Client: The site features a leucine on a helix lined with acidic residues. It belongs to myosin light chain 3, skeletal muscle isoform.

Target: TEFSADQIEDFKEAFGLFDRIGDSQVAFNQVADIMRALGQNPTNKDVTKILGNPSADDMANKRLNFDAFLPMLKEVDALPKGTYDDYVEGLRVFDKEGNGTVMGAELRIVLSTLGEKMTEPEIDALMAGQEDEGSVHYEAFVKHIMSV

Starting minibinder: SGENLERLLEALARGDQEEAEYYSEYFSDDELNGIRSALRRLAKEAIAALEAAQEQGASDEEVLYYWLLTRLYVRMIKVISRAIRKRERRNRQ

Co-folded model of the target and the binder:
């Protein structure tokens, strides 16, 4: 599987967003989040294996550059999807009836009120086409946000 | 105008490459790079908040919120960066 030049530039740009030190590297414990930000769905177990089953100390302290990251991303791209379960579990808290849905109004309140608030246009964009009679099927919603 | 900026930002948020390229033509190179720089700052702030929330063992709701913000801004950056690169390639020819 080969990535296009535009894709590689996208990956480099996203990788750089996670580099807090400015040394063109990221920590091992950031790799899963970077891959997920790039639209991949690895489990934490998948990422740990791809990093070479590092010790907890290495997960916290070792860093890698983009040239080392890119082959790992290629390896994840070849794997079956996984990891939306983490976000599904977060949304399940709002599923009072246990039927796989949340009220769209409740999700909008959460998105607009916790932490630094999302704006209404940002919320509208994420939720576009995801509501069915005011309810959001949150497993499908998570799959939607992770695919882009 | 403010309307063109709103349209561009909406297209970026939706991941609509074609619409984002269309509305980007209302902006200079400097303006587009400025918008991209602002989005990069927002993304870095969201990432920092996500990582802090994870480290502190924050609620699933809080982690999800910062994850959604991170995802949104990374998407917007990808779309605008592709528009900028396409324009740069066009201008070099």
């Amino acid at each position: 599987t080969e990535f296009s030049a535009d894709q590689i530039e996208d990956f480099k740009e996203a990788f750089g967003l996670f580099d807090r030190i400015g040394d063109s590297q990221v920590a091992f414990n950031q790799v899963a989040d970077i891959m997920r930000a790039l639209g991949q769905n690895p489990t934490n177990k998948d990422v740990t294996k791809i990093l070479g089953n590092p010790s907890a100390d290495d997960m916290a302290n070792k860093r890698l550059n983009f040239d080392a990251f890119l082959p790992m991303l290629k390896e994840v791209d070849a794997l079956p999807k996984g990891t939306y379960d983490d976000y599904v579990e977060g949304l399940r808290v709002f599923d009072k009836e246990g039927n796989g849905t949340v009220m769209g109004a409740e999700l909008r309140i959460v998105l607009s009120t916790l932490g630094e608030k999302m704006t209404e246009p940002e919320i509208d964009a994420l939720m576009a086409g995801q509501e069915d009679e005011g309810s959001v099927h949150y497993e499908a919603f998570v799959k939607h946000i992770m695919s882009v | 105008s403010g309307e063109n900026l709103e349209r561009l930002l909406e297209a970026l948020a939706r991941g609509d490459q074609e619409e984002a390229e269309y509305y980007s033509e209302y902006f200079s190179d400097d303006e587009l790079n400025g918008i991209r720089s602002a989005l990069r700052r927002l993304a870095k702030e969201a990432i920092a908040a996500l990582e802090a929330a994870q480290e502190q063992g924050a609620s699933d709701e809080e982690v999800l919120y910062y994850w959604l913000l991170t995802r949104l801004y990374v998407r917007m950056i990808k779309v605008i960066s592709r528009a900028i690169r396409k324009r740069e390639r066009r201008n070099r020819q």

Consultant: Nothing here is measured: structures and binding effects are all model predictions. Each design is compared with the best so far, the reference.

Client: What is the expected effect of E62R+R82H? In the binder's fourth helix, E62 has no steady partner and R82 forms a salt bridge with target D10.

Consultant: It is expected to diminish binding. R62 finds no partner, H82 hydrogen-bonds to D10, and the pose shifts, costing binder R85 its bond to the target's D6 backbone. Losing the charge pair probably hurts.

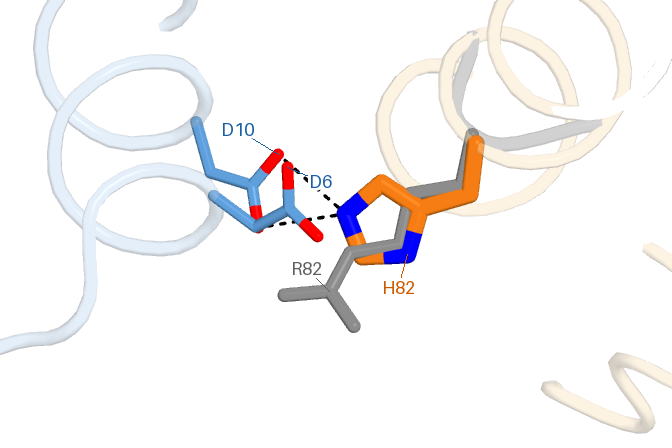
R82H near target D6 and D10, with the old binder laid onto the new pose, the old side chain gray, the new orange and target residues blue. These views use one predicted model apiece and draw its polar contacts as dashes; the description keeps to bonds found in a majority of the models.

Client: Does R40Y+L68G impair binding? R40, in the third helix, pairs with target E13 and lies against L17; L68 has no steady contact.

Consultant: No, predicted binding improves, making this the reference. Y40 hydrogen-bonds to E13 and covers both E13 and L17, while G68 grazes target T113 and L114. The pose shifts, and binder L64 meets target F94. The ring's coverage or glycine's smallness could be responsible.

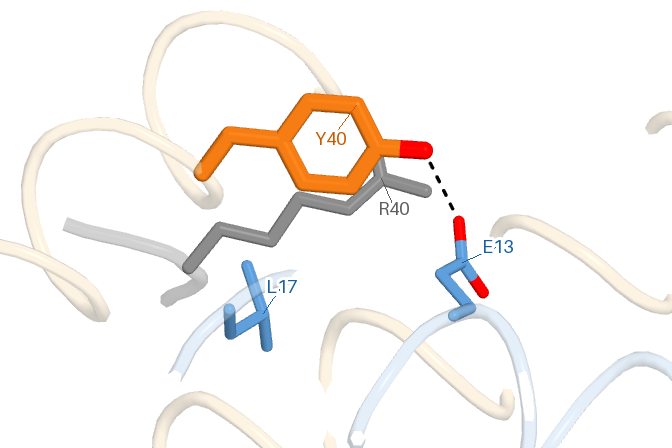
R40Y with target E13 and L17.

Client: If we make K78N+S81H, do we lose affinity? K78 rests against target D10, and S81 hydrogen-bonds to E13.

Consultant: Yes, predicted affinity falls sharply. N78 bonds to the D10 backbone and H81 to E13, but binder Y40 loses E13, which now pairs with binder R36. Histidine may crowd that spot, and a charge near D10 is gone.

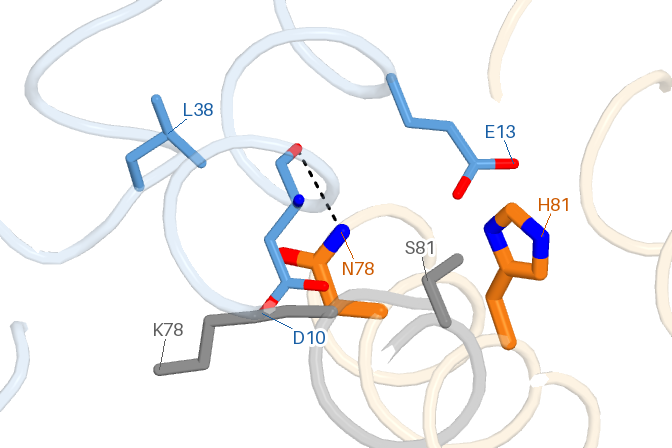
K78N+S81H with target D10, E13 and L38.

Client: State whether G68S+I77R is favourable. G68 skims target T113 and L114; I77 sits against E13 and L17.

Consultant: Unfavourable, in the model. S68 has no steady contact, and R77 keeps only L17. In the shifted pose, E13 pairs with binder R85 and leaves Y40. Arginine may be a poor substitute for compact, nonpolar packing.

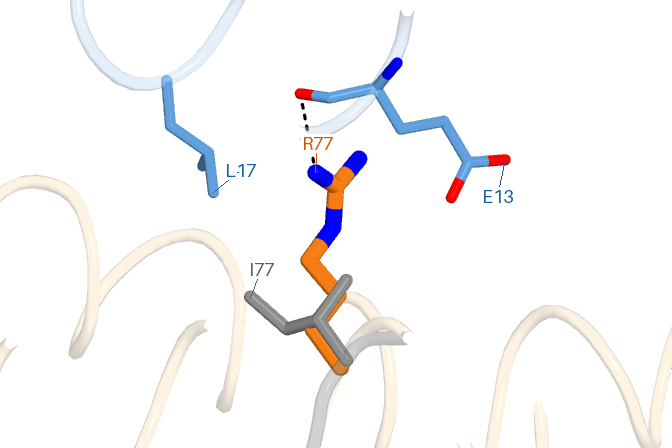
I77R with target E13 and L17, the old binder laid onto the new pose.

Client: What should I expect from I47M+A48I? In the third helix, I47 nestles against target L17 and F18, and A48 brushes R20.

Consultant: Much weaker predicted binding. Both keep their partners, but binder A43 loses its packing with L17, and binder E51 its bond to target Q30. The new shapes may seat this helix less well.

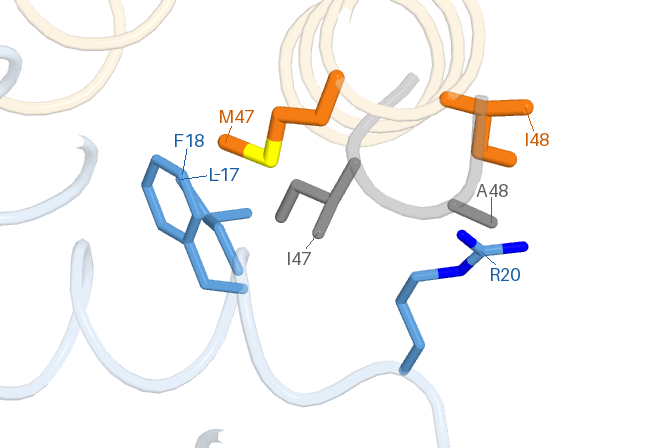
I47M+A48I with target L17, F18 and R20.

Client: Does W67F+S81A impair binding? W67 covers target D33, R36, A37 and L114, while S81 bonds to E13.

Consultant: Yes, the prediction is weaker. F67 retains all but D33. Alanine cannot make serine's hydrogen bond, and binder Y40 again yields E13 to binder R36. That disruption is a plausible cause.

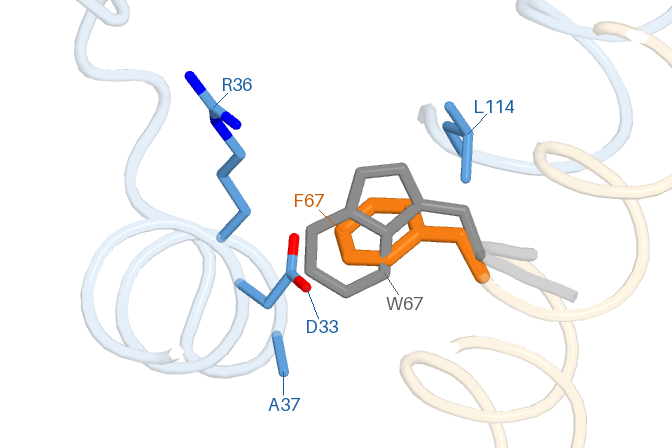
W67F with target D33, R36, A37 and L114.

Client: Do we lose affinity with K44E+R85Y? K44 lies along target L17; R85 forms salt bridges with D6 and D10 and bonds to the D6 backbone.

Consultant: Yes, heavily in the prediction, and the pose is too uncertain to read contacts from. Both mutations remove positive charge facing an acidic helix, which may explain it.

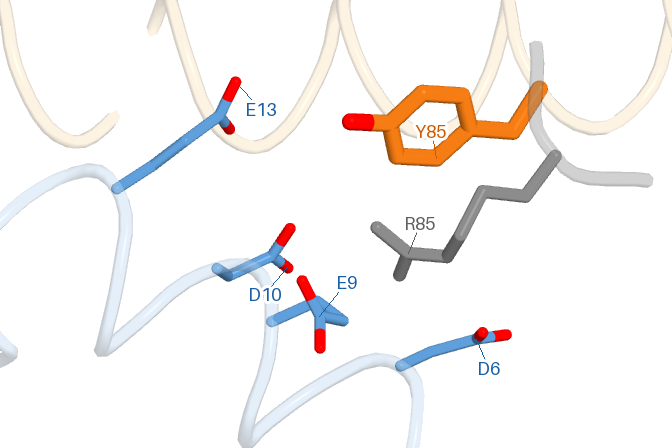
R85Y with target D6, E9, D10 and E13.

Client: Is Q54Y+R85L favourable or unfavourable? Q54 just reaches target D33, and R85 holds D6 and D10.

Consultant: Strongly unfavourable, as modelled. Y54 bonds to D33 and rests against it, and binder D60 and L64 reach target K96 and E106. But L85 has no steady partner, and I suspect the lost salt bridges outweigh those gains.

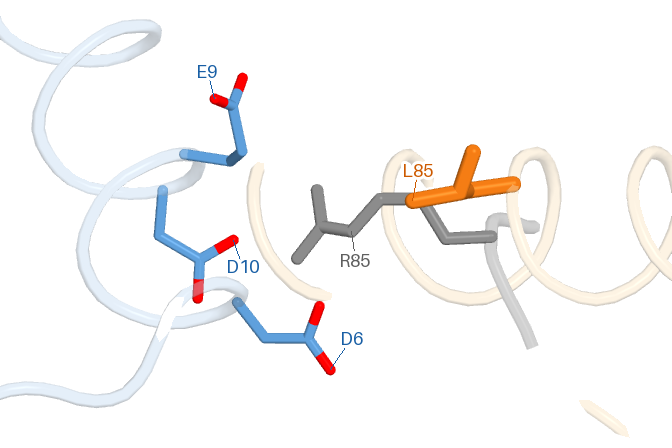
R85L with target D6, E9 and D10.

Client: What is the expected effect of L12A+W67Q? L12, in the first helix, makes no steady contact; W67 spans target D33, R36, A37 and L114.

Consultant: It is expected to enhance binding, and becomes the reference, retaining R40Y+L68G. A12 stays off the interface and Q67 only grazes D33 and R36, but binder L50 and R71 now meet target D33 and A37, respectively. Removing the ring may let neighbours settle closer, though L12A could contribute.

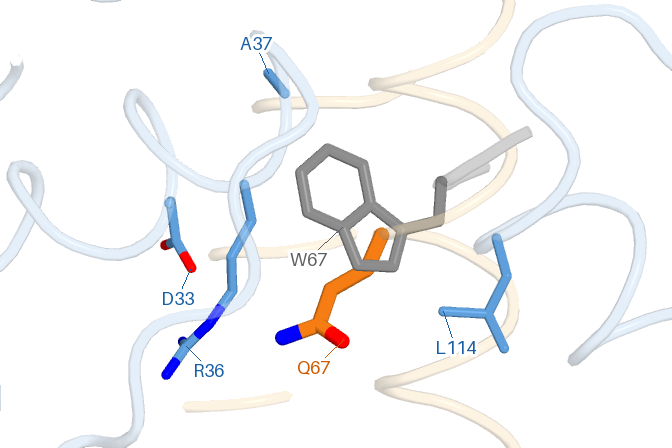
W67Q with target D33, R36, A37 and L114.

Client: Does Y40F+R85E impair binding? Y40 bonds to target E13 and covers it and L17; R85 pairs with D6 and D10.

Consultant: Yes, severely, by prediction. F40 keeps the packing without the hydrogen bond. E85 has no steady contact, and binder E61 loses its salt bridge to target K96. The aspartates probably repel glutamate, so the missing hydroxyl's cost is unclear.

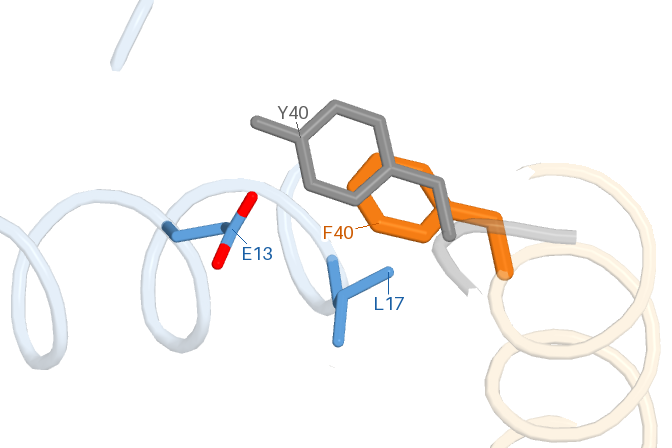
Y40F with target E13 and L17.

Client: If we make E10L+R85Y, does affinity drop? Binder E10 has no steady partner, whereas R85 has target D6 and D10.

Consultant: Yes, computed affinity drops steeply. Neither new residue makes steady contact, and the binder loses salt bridges from R89 to D6 and from E61 to K96. With position 10 off the interface, losing R85 is the likelier cause.

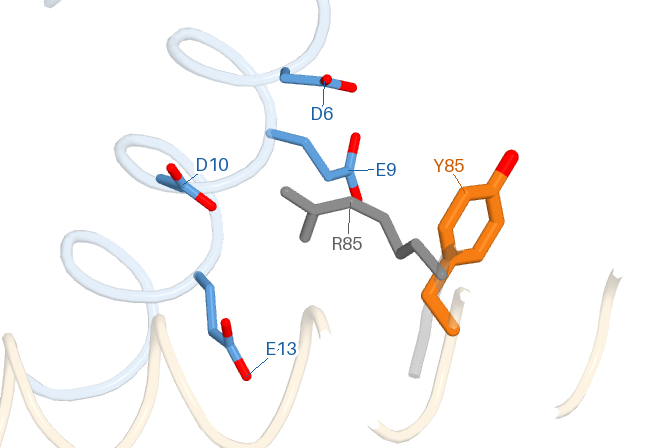
R85Y with target D6, E9, D10 and E13.

Client: State whether R14N+G68N is favourable. Binder R14 leans on target T119, and G68 skims T113.

Consultant: It looks neutral in the model, so the reference stands. N14 lets go of T119, while N68 still skims T113. That suggests the T119 contact is dispensable and glycine is not essential.

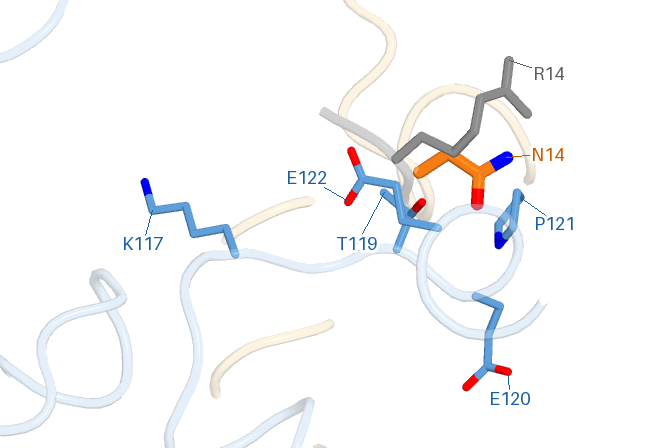
R14N with target K117, T119, E120, P121 and E122.

Client: What effect is expected from K44R+T70A? K44 lies along target L17; T70 lightly touches F18 and A37.

Consultant: Essentially none is predicted, and neither is kept. R44 still lies along L17, and A70 brushes only A37. Arginine preserves lysine's charge and long stem, which probably suffices.

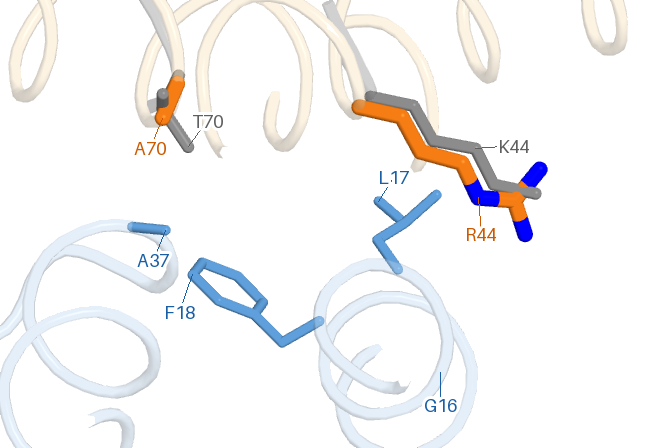
K44R+T70A with target G16, L17, F18 and A37.

Client: Does L64F+S81L impair binding? L64 sits against target F94 and I109, and S81 bonds to E13.

Consultant: Yes, modelled binding is impaired. F64 keeps F94 and trades I109 for V110 and L114. L81 touches E13 without bonding, while binder Y40 and I77 lose their packing there. Disturbance around E13 again seems the likely cost.

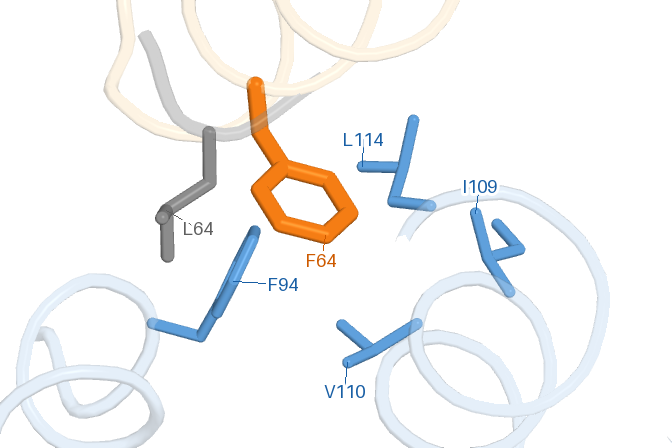
L64F with target F94, I109, V110 and L114.

Client: With A43L+I77A, do we lose affinity? A43 grazes target L17, and I77 presses against E13.

Consultant: Yes, predicted affinity falls. L43 gains packing with L17 as binder I47 loses it, and A77 scarcely reaches E13. Leucine may displace a useful neighbour while alanine leaves a gap.

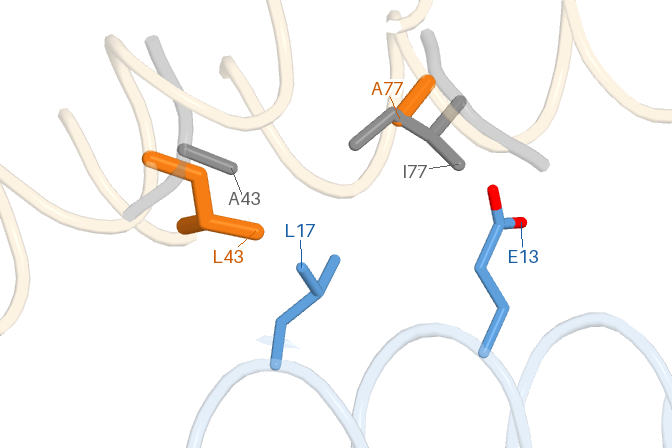
A43L+I77A with target E13 and L17.

Client: Which design is best overall?

Consultant: The one carrying L12A+R40Y+W67Q+L68G. It is predicted to bind far better than the start, with a confidently modelled interface.

Final sequence: SGENLERLLEAAARGDQEEAEYYSEYFSDDELNGIRSALYRLAKEAIAALEAAQEQGASDEEVLYYQGLTRLYVRMIKVISRAIRKRERRNRQ

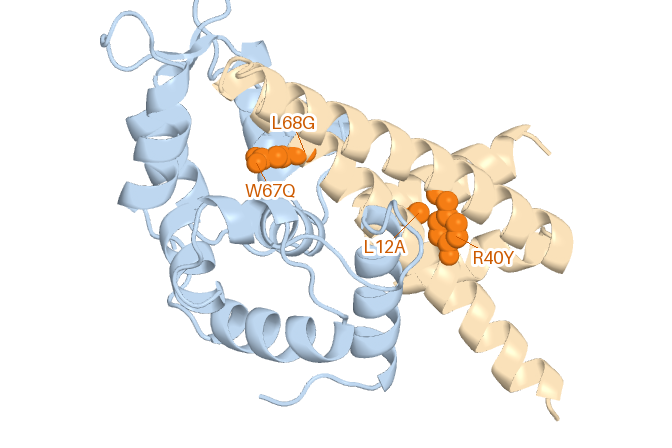
The final complex, with the target pale blue, the binder pale orange and side chains that differ from the start as orange spheres.

Client: What does this target want from a binder?

Consultant: The predictions favour positive charge facing target D6 and D10, from binder K78, R82, R89 and especially R85, whose every replacement accompanies a large predicted loss. Around target E13, they favour Y40, a small hydrogen-bonding S81 and a nonpolar I77. Target L17 and F18 suit I47, with lysine or arginine at 44 alongside L17.

Elsewhere in the best model, binder E51 pairs with target R20, E61 with K96, L64 covers F94 and I109, and R71 bonds to the backbone of R36, Q40 and T113. Positions 67 and 68 do not appear to need large hydrophobic side chains.

The predictions argue against neutral or acidic residues at 85, disturbing the group around E13, and adding bulk at 43 or 48. Because mutations come in pairs, each single-position preference remains an inference.